# Fitting a minibinder to a MerR-type domain

How does a small protein grip a surface that mixes exposed backbone, greasy side chains and scattered charges? Backbone needs hydrogen-bond partners, hydrocarbon needs a matching shape, and charges are costly to hide from water. The surface here belongs to a bacterial HTH MerR-type domain-containing protein, and the binder has 80 residues.

Target sequence: MYNIDYLAKTTGSIRRTIRYYIQRGLLKPPLSGGRGAYYTDEHLEQLKKILQWTEQGVPLIHIKEMLEGKAIPVSIDREEEVLTTIWEKFNITPGIELLFAQNKLDSRELKQIQDFIINLKKGGRQVNKHD

Starting binder: SRERIRFTLIVDPKEVEKDAPDGEDGDEYVVRIIRELLRYLFRFFNLDLRLVDRLVRGARRAVRAGAKRVIIVVDALANQ

Co-folded model of the target and the binder:
């Protein structure tokens, strides 16, 4: 049985952010008890998942889709670390978005990724086979 | 000393499927696009290509399950 301050401290968040997630339907609302609102281990686990995905740059709309079972995450194992990361988003082609850490890809590299996919979709198979 | 590489692909299978050639299974076309993009990015970032098959298997399951979005999260160390 937890109060909102415990959730905030334990996860490195703040009350306003937790309330915002509840308002947006990402986190279940607290339960009511004799002396006010309280949170459960399920709330803590759900909050941890939301914060993990936001730290990885996933937009809240897609996190909500994942919690609803409409979006399915696929990941490589990784060690948990506390990081501050600025994420950039690049729309490669319709239906494919790439999120990457700031300054890891420049505009030329992003164009190369886009051109690779465009060429793959067109079946431009007239490249040299003896490269 | 190994560089940590982090990126996320967000894929809408129905949108990608629109480009599938006539006669090709739409789900497998989407999986093929994902596989080739992951291989390209893994080579670009010097990541272990053996991990791509694991991601592709998961992505195939997600696409065949009718997921609205497939969210592919990569957080890995580059090869030396």
């Amino acid at each position: 049985m937890y109060n909102i301050d415990y959730l905030a401290k334990t996860t490195g968040s703040i009350r306003r952010t937790i309330r915002y997630y509840i308002q947006r339907g990402l986190l279940k609302p607290p339960l009511s008890g004799g002396r006010g609102a309280y949170y459960t281990d399920e709330h803590l686990e759900q909050l941890k998942k939301i914060l993990q995905w936001t730290e990885q740059g996933v937009p809240l709309i897609h996190i909500k889709e994942m919690l609803e079972g409409k979006a399915i995450p696929v990941s490589i194992d990784r060690e948990e670390e506390v990081l501050t990361t600025i994420w950039e988003k690049f729309n490669i082609t319709p239906g494919i978005e790439l999120l990457f850490a700031q300054n890891k890809l420049d505009s030329r590299e992003l164009k190369q990724i886009q051109d690779f996919i465009i060429n793959l979709k067109k079946g431009g198979r007239q490249v040299n086979k003896h490269d | 000393s190994r560089e940590r590489i982090r990126f996320t692909l967000i894929v809408d299978p129905k949108e990608v499927e629109k480009d599938a050639p006539d006669g090709e299974d739409g789900d497998e076309y989407v999986v093929r696009i994902i596989r080739e993009l992951l291989r390209y990015l893994f080579r670009f970032f010097n990541l272990d290509l053996r991990l791509v098959d694991r991601l592709v298997r998961g992505a195939r399951r997600a696409v065949r399950a009718g997921a609205k979005r497939v969210i592919i999260v990569v957080d890995a160390l580059a090869n030396q």

Every structure and binding verdict here is computed, with nothing measured. Each variant mutates the incumbent, the best design so far, which stays in place unless beaten. Residues belong to the binder unless labelled as the target's.

## Variant 1

Q: On the first strand, Phe7 rests on target Leu98 and Val11 grazes target Gly95 and Ile96. On the second, Arg69 lies against target His62 and Ala71. Are Phe7Met, Val11Gln and Arg69His likely to strengthen binding?

A: No, they probably weaken it. Met7 adds target Phe100 and Gln11 meets target Ile96. His69 hydrogen-bonds to target Glu65 but loses a backbone bond to target Lys70. That lost pairing may matter, though no single mutation can be blamed.

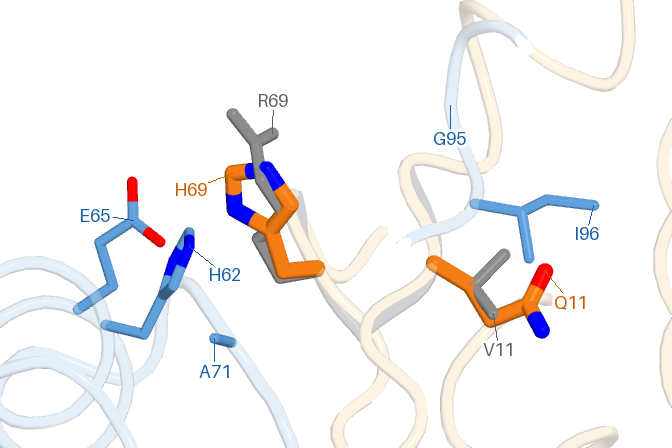
Arg69His and Val11Gln near target His62, Glu65 and Ile96, with old side chains gray, new ones orange and target residues blue. Dashes in these pictures mark polar contacts in a single prediction; the discussion ignores those that don't recur across predictions.

## Variant 2

Q: Phe42, on the second helix, touches target Ile76. What verdict would you give Phe42Leu?

A: Neutral; predicted binding is flat. Leu42 has no lasting target contact, which suggests the ring contributes little.

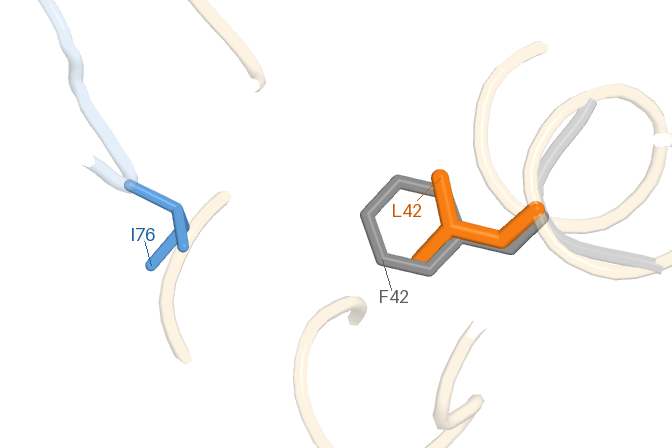
Phe42Leu with target Ile76.

## Variant 3

Q: Loop residue Asp12 bonds to target Gly95 through its backbone, and helical Tyr29 brushes target Lys121. Ile71 pairs its strand with the target's and nestles against target Val58, His62, Met66 and Ala71. Does the Asp12His, Tyr29Gln, Ile71Met variant outperform the incumbent?

A: No, it is predicted to underperform. His12 keeps its bond, but the binder shifts, leaving Gln29 and Met71 without stable contacts. Dislodging position 71 is a plausible cause.

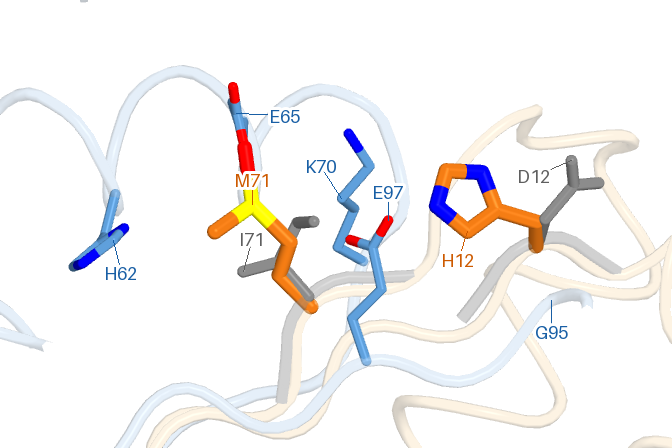
Ile71Met and Asp12His near target His62, Glu65 and Gly95, with the old binder overlaid on the new pose.

## Variant 4

Q: Phe44, on the second helix, touches target Leu105 and Glu109, while loop residue Lys68 forms a salt bridge with target Glu65. Can Phe44Leu with Lys68Glu be regarded as beneficial?

A: Yes, the prediction is favourable, and this becomes the incumbent. Leu44 settles against target Ile113. Glu68 gives up the bridge but keeps its backbone bond to target Lys70. Better hydrophobic fit or a negative charge near that lysine could be responsible.

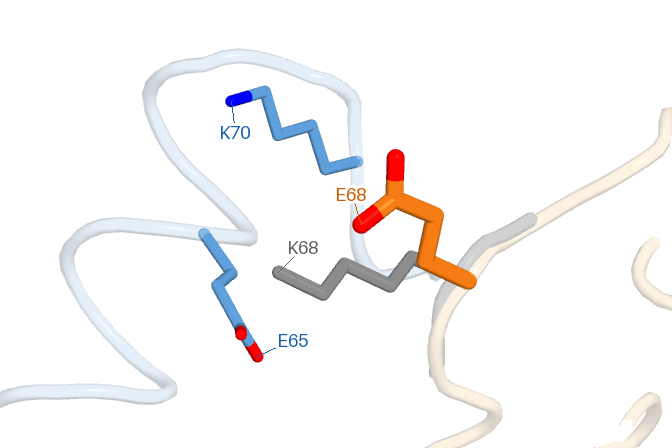
Lys68Glu with target Glu65 and Lys70.

## Variant 5

Q: Arg4, on the first strand, skims target Glu80, Glu81 and Val82, and Arg69 still touches target His62 and Ala71. How do Arg4Ile and Arg69His look?

A: Unremarkable, with predicted binding unchanged. Ile4 finds target Arg78 and Leu83. His69 bonds to target Glu65 and this time keeps both backbone bonds, so histidine appears tolerable here.

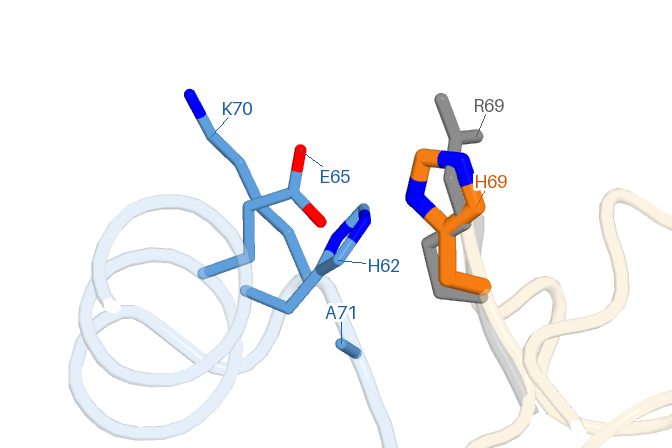
Arg69His with target His62, Glu65, Lys70 and Ala71.

## Variant 6

Q: Val11 grazes target Gly95 and Ile96, and Ile71 sits against target His62 and Met66. Are Val11His and Ile71Met likely to strengthen binding?

A: No, they probably weaken it. His11 meets target Ile96, and Met71 adds target Val58 and Ala71, but Arg6, Thr8 and Ile10 each lose an interaction. Extra local contact may come at the expense of the first strand's seating.

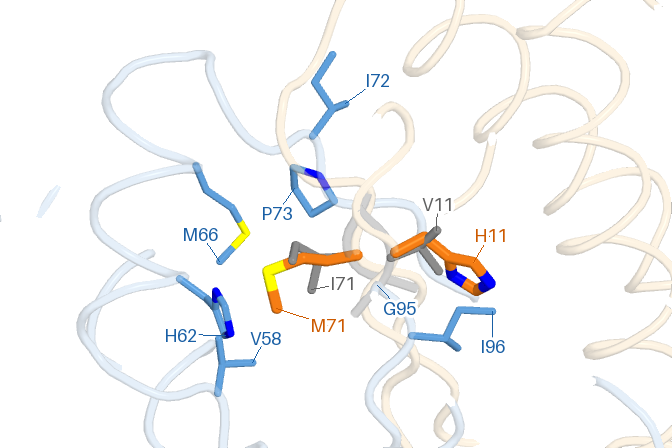
Ile71Met and Val11His near target Val58, His62, Met66 and Ile96.

## Variant 7

Q: Phe7 now lies against target Leu98 and Phe100. What verdict would you give Phe7Leu?

A: Neutral; computed binding holds level. Leu7 keeps only target Leu98, so a smaller hydrophobic side chain seems sufficient.

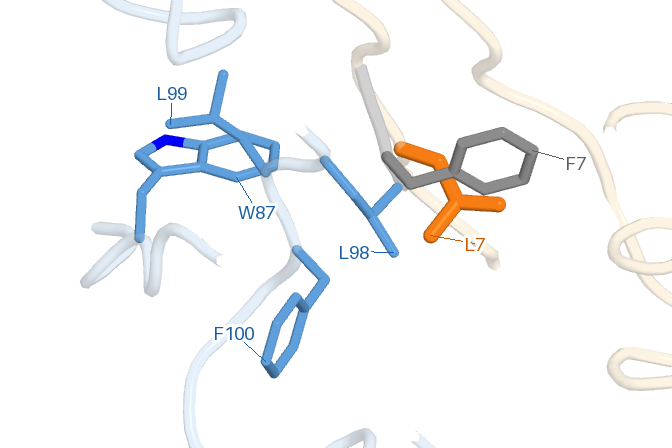
Phe7Leu with target Leu98 and Phe100.

## Variant 8

Q: Next to Phe7 and its hydrophobic partners, Thr8 hydrogen-bonds to the backbone of target Gln56. Ile10 covers target Pro59, His62 and Leu99. Does the Phe7Glu, Thr8Val, Ile10Thr variant outperform the incumbent?

A: No, it is expected to underperform. Strand pairing survives, but Glu7 puts charge against target Leu98, Val8 lacks the bonding hydroxyl, and Thr10 loses target Pro59 and Leu99. Any of these mismatches could hurt.

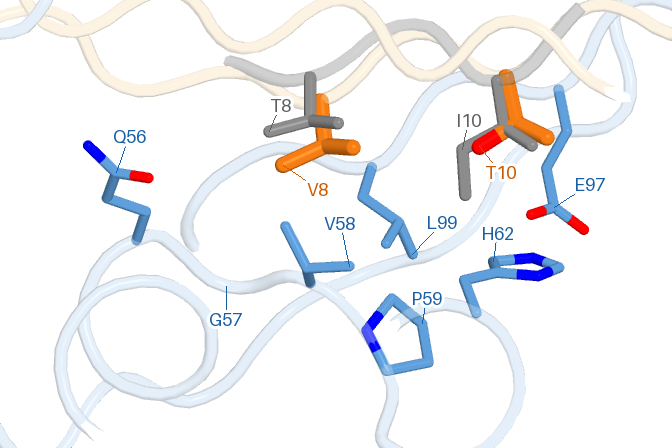
Thr8Val and Ile10Thr near target Gln56, Pro59, His62 and Leu99.

## Variant 9

Q: Glu68 lies against target Lys70, and Val73, on the second strand, touches target Gln56 and Ser75. Can Glu68Lys with Val73Phe be regarded as beneficial?

A: No, the pair is predicted to be inconsequential. Lys68 restores the bridge to target Glu65, and Phe73 reaches target Trp53, Val58 and Pro73. However, Arg6 and Thr8 lose hydrogen bonds to the target's backbone, so gains and losses may cancel.

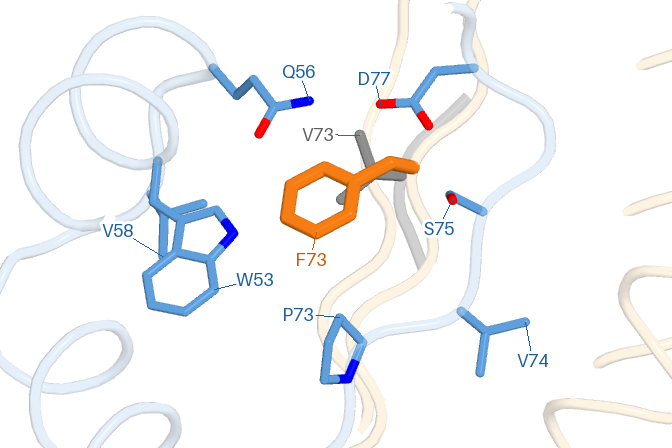
Val73Phe with target Trp53, Gln56, Val58 and Pro73.

## Variant 10

Q: On the first strand, Arg6 bridges to target Glu55, bonds to its backbone and to target Thr85, and leans on target Trp87. Ile71 touches target His62 and Met66. How do Arg6Lys and Ile71Val look?

A: Very poor; predicted binding deteriorates sharply. Lys6 keeps the bridge and the tryptophan contact but loses both hydrogen bonds, while Val71 trades target His62 for Val58. Arginine's forked head can serve several partners, which may explain the loss, though the shorter Val71 could share responsibility.

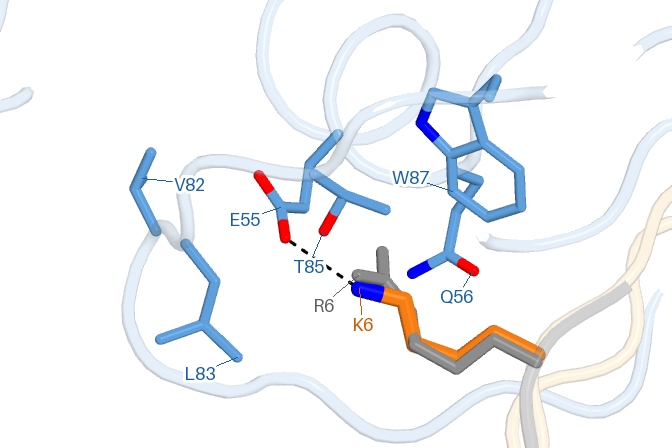
Arg6Lys with target Glu55, Thr85 and Trp87.

## Variant 11

Q: Arg54, on the third helix, lies against target Ile76. Is Arg54Leu likely to strengthen binding?

A: No, it probably weakens it. Leu54 makes no steady contact, and Arg6 and Thr8 lose bonds to the target's backbone. Arginine's long stem apparently offers a reach that leucine lacks.

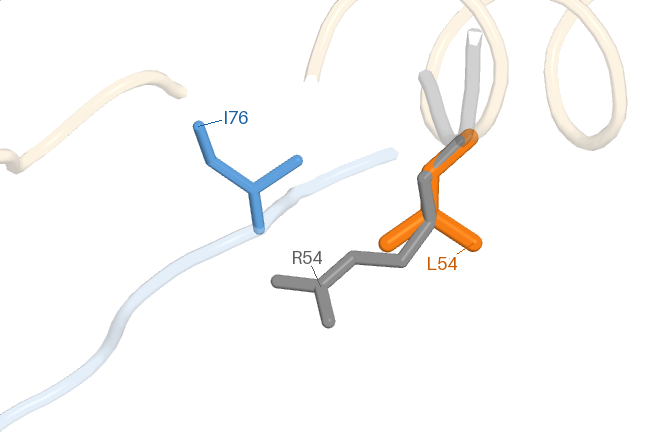
Arg54Leu with target Ile76.

## Variant 12

Q: Val73 touches target Gln56 and Ser75. What verdict would you give Val73Met?

A: Favourable; predicted binding goes up, giving a new incumbent. Met73 extends to target Trp53, Val58 and Pro73, and the backbones of Phe7 and Val74 gain bonds to target Gln56, although Arg6 loses its salt bridge. Flexible methionine may fill this recess more comfortably than phenylalanine, but that comparison is clouded because Val73Phe came with Glu68Lys.

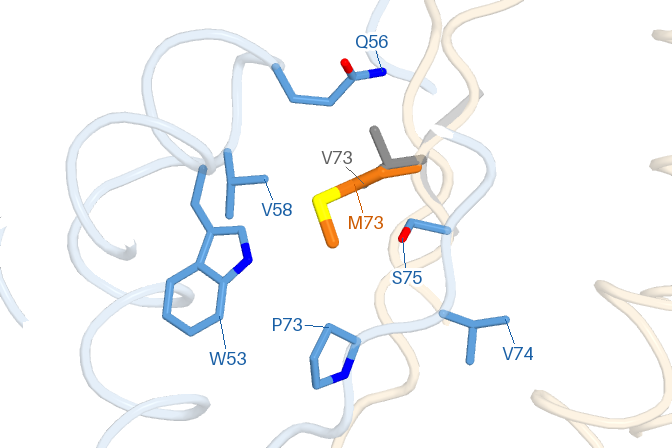
Val73Met with target Trp53, Gln56, Val58 and Pro73.

## Variant 13

Q: On the second helix, Glu36 touches target Phe116 and Leu120, and Tyr40 touches target Ile113 and Phe116. Does the Glu36Lys, Tyr40Glu variant outperform the incumbent?

A: No, they are predicted to perform alike. Lys36 keeps both contacts, while Glu40 keeps only target Phe116. These positions may need little beyond a hydrocarbon stem, or new packing by Phe7 and Leu41 may compensate.

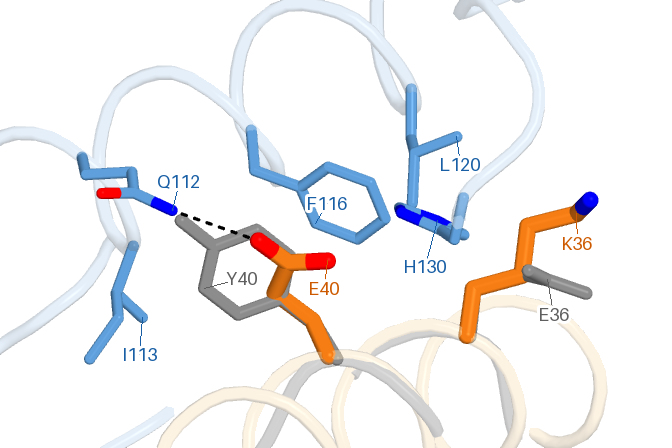
Glu36Lys and Tyr40Glu near target Ile113, Phe116 and Leu120.

## Variant 14

Q: Ala67, in the loop before the second strand, touches target Ile72. Can Ala67Pro, combined with Glu36Lys and Tyr40Glu on the helix facing target Phe116, be regarded as beneficial?

A: No, the combination is modelled as detrimental. Pro67 keeps target Ile72, Glu40 bonds to target Gln112, and Leu55 loses target Val74. Comparison with variant 13 implicates proline in this setting, though the contacts offer no clear reason.

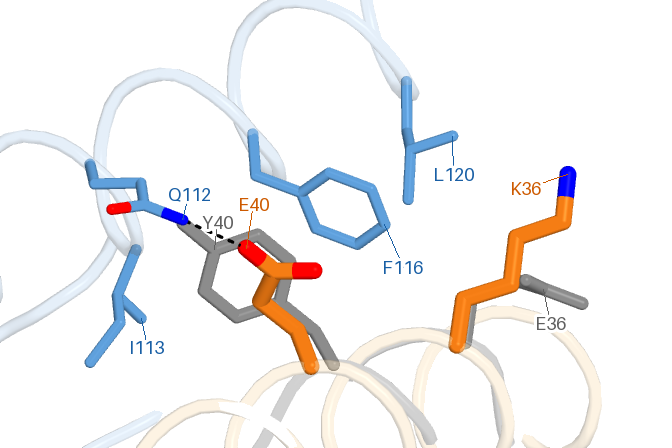
Tyr40Glu and Glu36Lys near target Gln112, Phe116 and Leu120.

## Variant 15

Q: Arg4 now bridges to target Glu80, and Ile10 covers target Pro59, His62 and Leu99. How do Arg4Phe and Ile10Val look?

A: Poor; predicted binding declines. Phe4 exchanges the bridge for contact with target Arg78. Val10, like Thr10 earlier, loses target Pro59 and Leu99, suggesting that isoleucine's extra carbon matters, although the lost bridge may contribute.

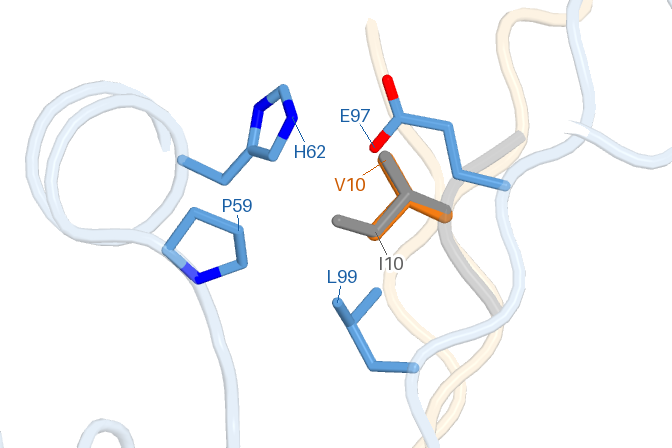
Ile10Val with target Pro59, His62, Glu97 and Leu99.

## Variant 16

Q: Asp19, on the first helix, bridges to target Lys121. Phe42 now has no stable target partner, and Ala67 touches target Ile72. Are Asp19Lys, Phe42His and Ala67Pro likely to strengthen binding?

A: Yes, likely, and all three enter the incumbent. Lys19 touches target Lys121 without a bridge, His42 stays clear, and Pro67 keeps target Ile72. Arg6 regains its bridge to target Glu55, but the second strand loses backbone bonds to target Ile76. These contacts do not readily explain the gain, and proline's effect may depend on context.

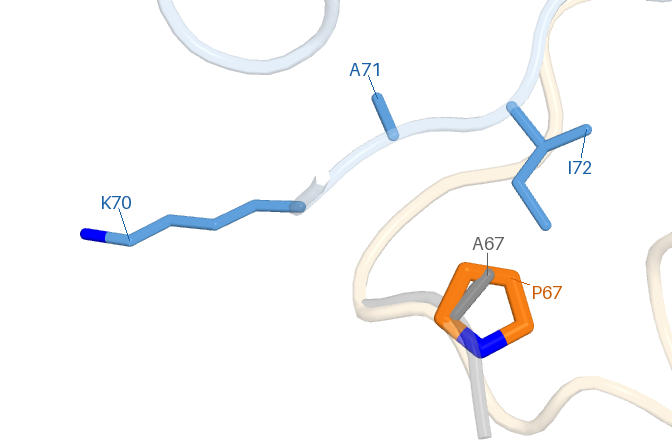
Ala67Pro with target Lys70, Ala71 and Ile72.

## Variant 17

Q: Phe7 rests on target Leu98, binder Ile72 grazes target Val74, and Met73 fills the recess by target Trp53. What verdict would you give Phe7Arg, Ile72Tyr and Met73Gly?

A: Strongly unfavourable; predicted binding plunges. No reliable bound arrangement emerges, so new contacts cannot be assigned. Charging a hydrophobic position while emptying the recess plausibly undermines both strands.

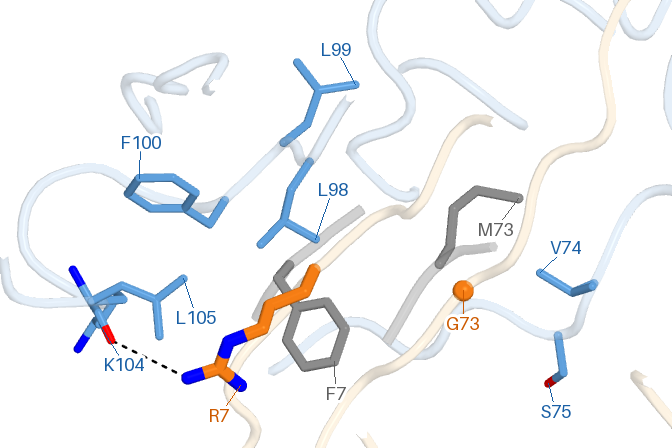
Met73Gly and Phe7Arg near target Val74, Ser75, Leu98 and Phe100.

## Variant 18

Q: Glu3, near the chain's start, bridges to target Lys104. Phe7 touches target Leu98, and binder Ile72 skims target Val74. Does the Glu3Arg, Phe7Lys, Ile72Thr variant outperform the incumbent?

A: No, it is predicted to underperform badly. Arg3 faces target Lys104 with like charge, Lys7 moves from target Leu98 to Phe100, and Thr72 touches target Val74. Repulsion and a charge among hydrophobic groups are both plausible causes.

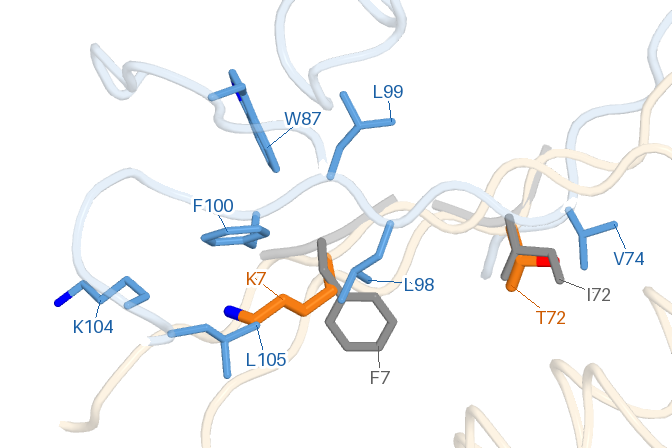
Phe7Lys and Ile72Thr near target Val74, Leu98 and Phe100.

## Variant 19

Q: Leu9, on the first strand, touches target Leu98, and Asp75, on the second, sits near the like-charged target Glu55. Can Leu9Tyr with Asp75Gly be regarded as beneficial?

A: No, the prediction is severely detrimental. Tyr9 adds target Ile92 and Gly75 barely reaches target Asp77, while Arg4 and Arg6 lose interactions. A bulky ring may crowd the interface, or glycine may loosen its strand.

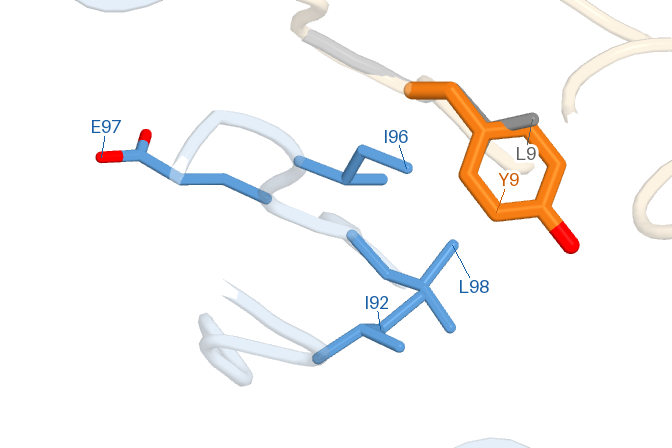
Leu9Tyr with target Ile92, Ile96 and Leu98.

## What this target wants

The best design is variant 16, carrying Asp19Lys, Phe42His, Phe44Leu, Ala67Pro, Lys68Glu and Val73Met. It is predicted to bind far better than the start, with a confidently modelled interface.

Final binder: SRERIRFTLIVDPKEVEKKAPDGEDGDEYVVRIIRELLRYLHRLFNLDLRLVDRLVRGARRAVRAGPERVIIMVDALANQ

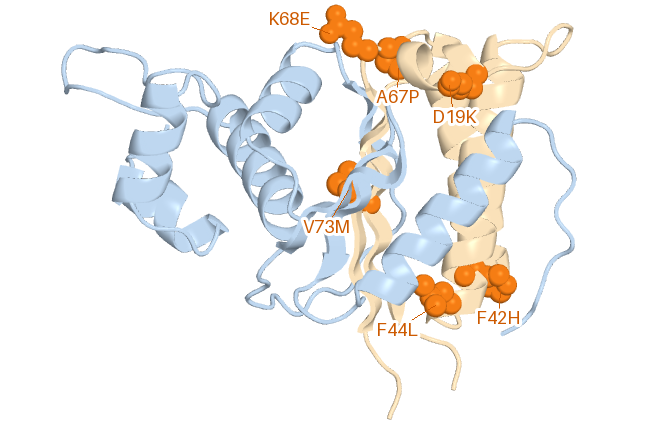
The final complex, with the target pale blue, the binder pale orange and side chains that differ from the start as orange spheres.

The predictions favour two binder strands paired with the target's backbone, one along target Glu97 to Leu99 and the other along target Lys70 to Val74. A helix covers target Ile113, Phe116 and Leu120, with Leu44 among its hydrophobic contacts and room for charged residues at 36 and 40.

The clearest single-mutation preferences are flexible, hydrophobic Met73 beside target Trp53 and long Arg54 against target Ile76. Position 7 accepts phenylalanine or leucine. Combined mutations suggest, less firmly, keeping Arg6 and Thr8 for hydrogen bonds, Leu9, Ile10 and Ile71 for close packing, and Glu3 opposite target Lys104.

The predictions disfavour variants with charge at 7, shorter side chains at 10, substitutions at 71 or glycine in the second strand. An added contact or salt bridge is no guarantee of a predicted gain, so judge each mutation by whether both strands stay seated.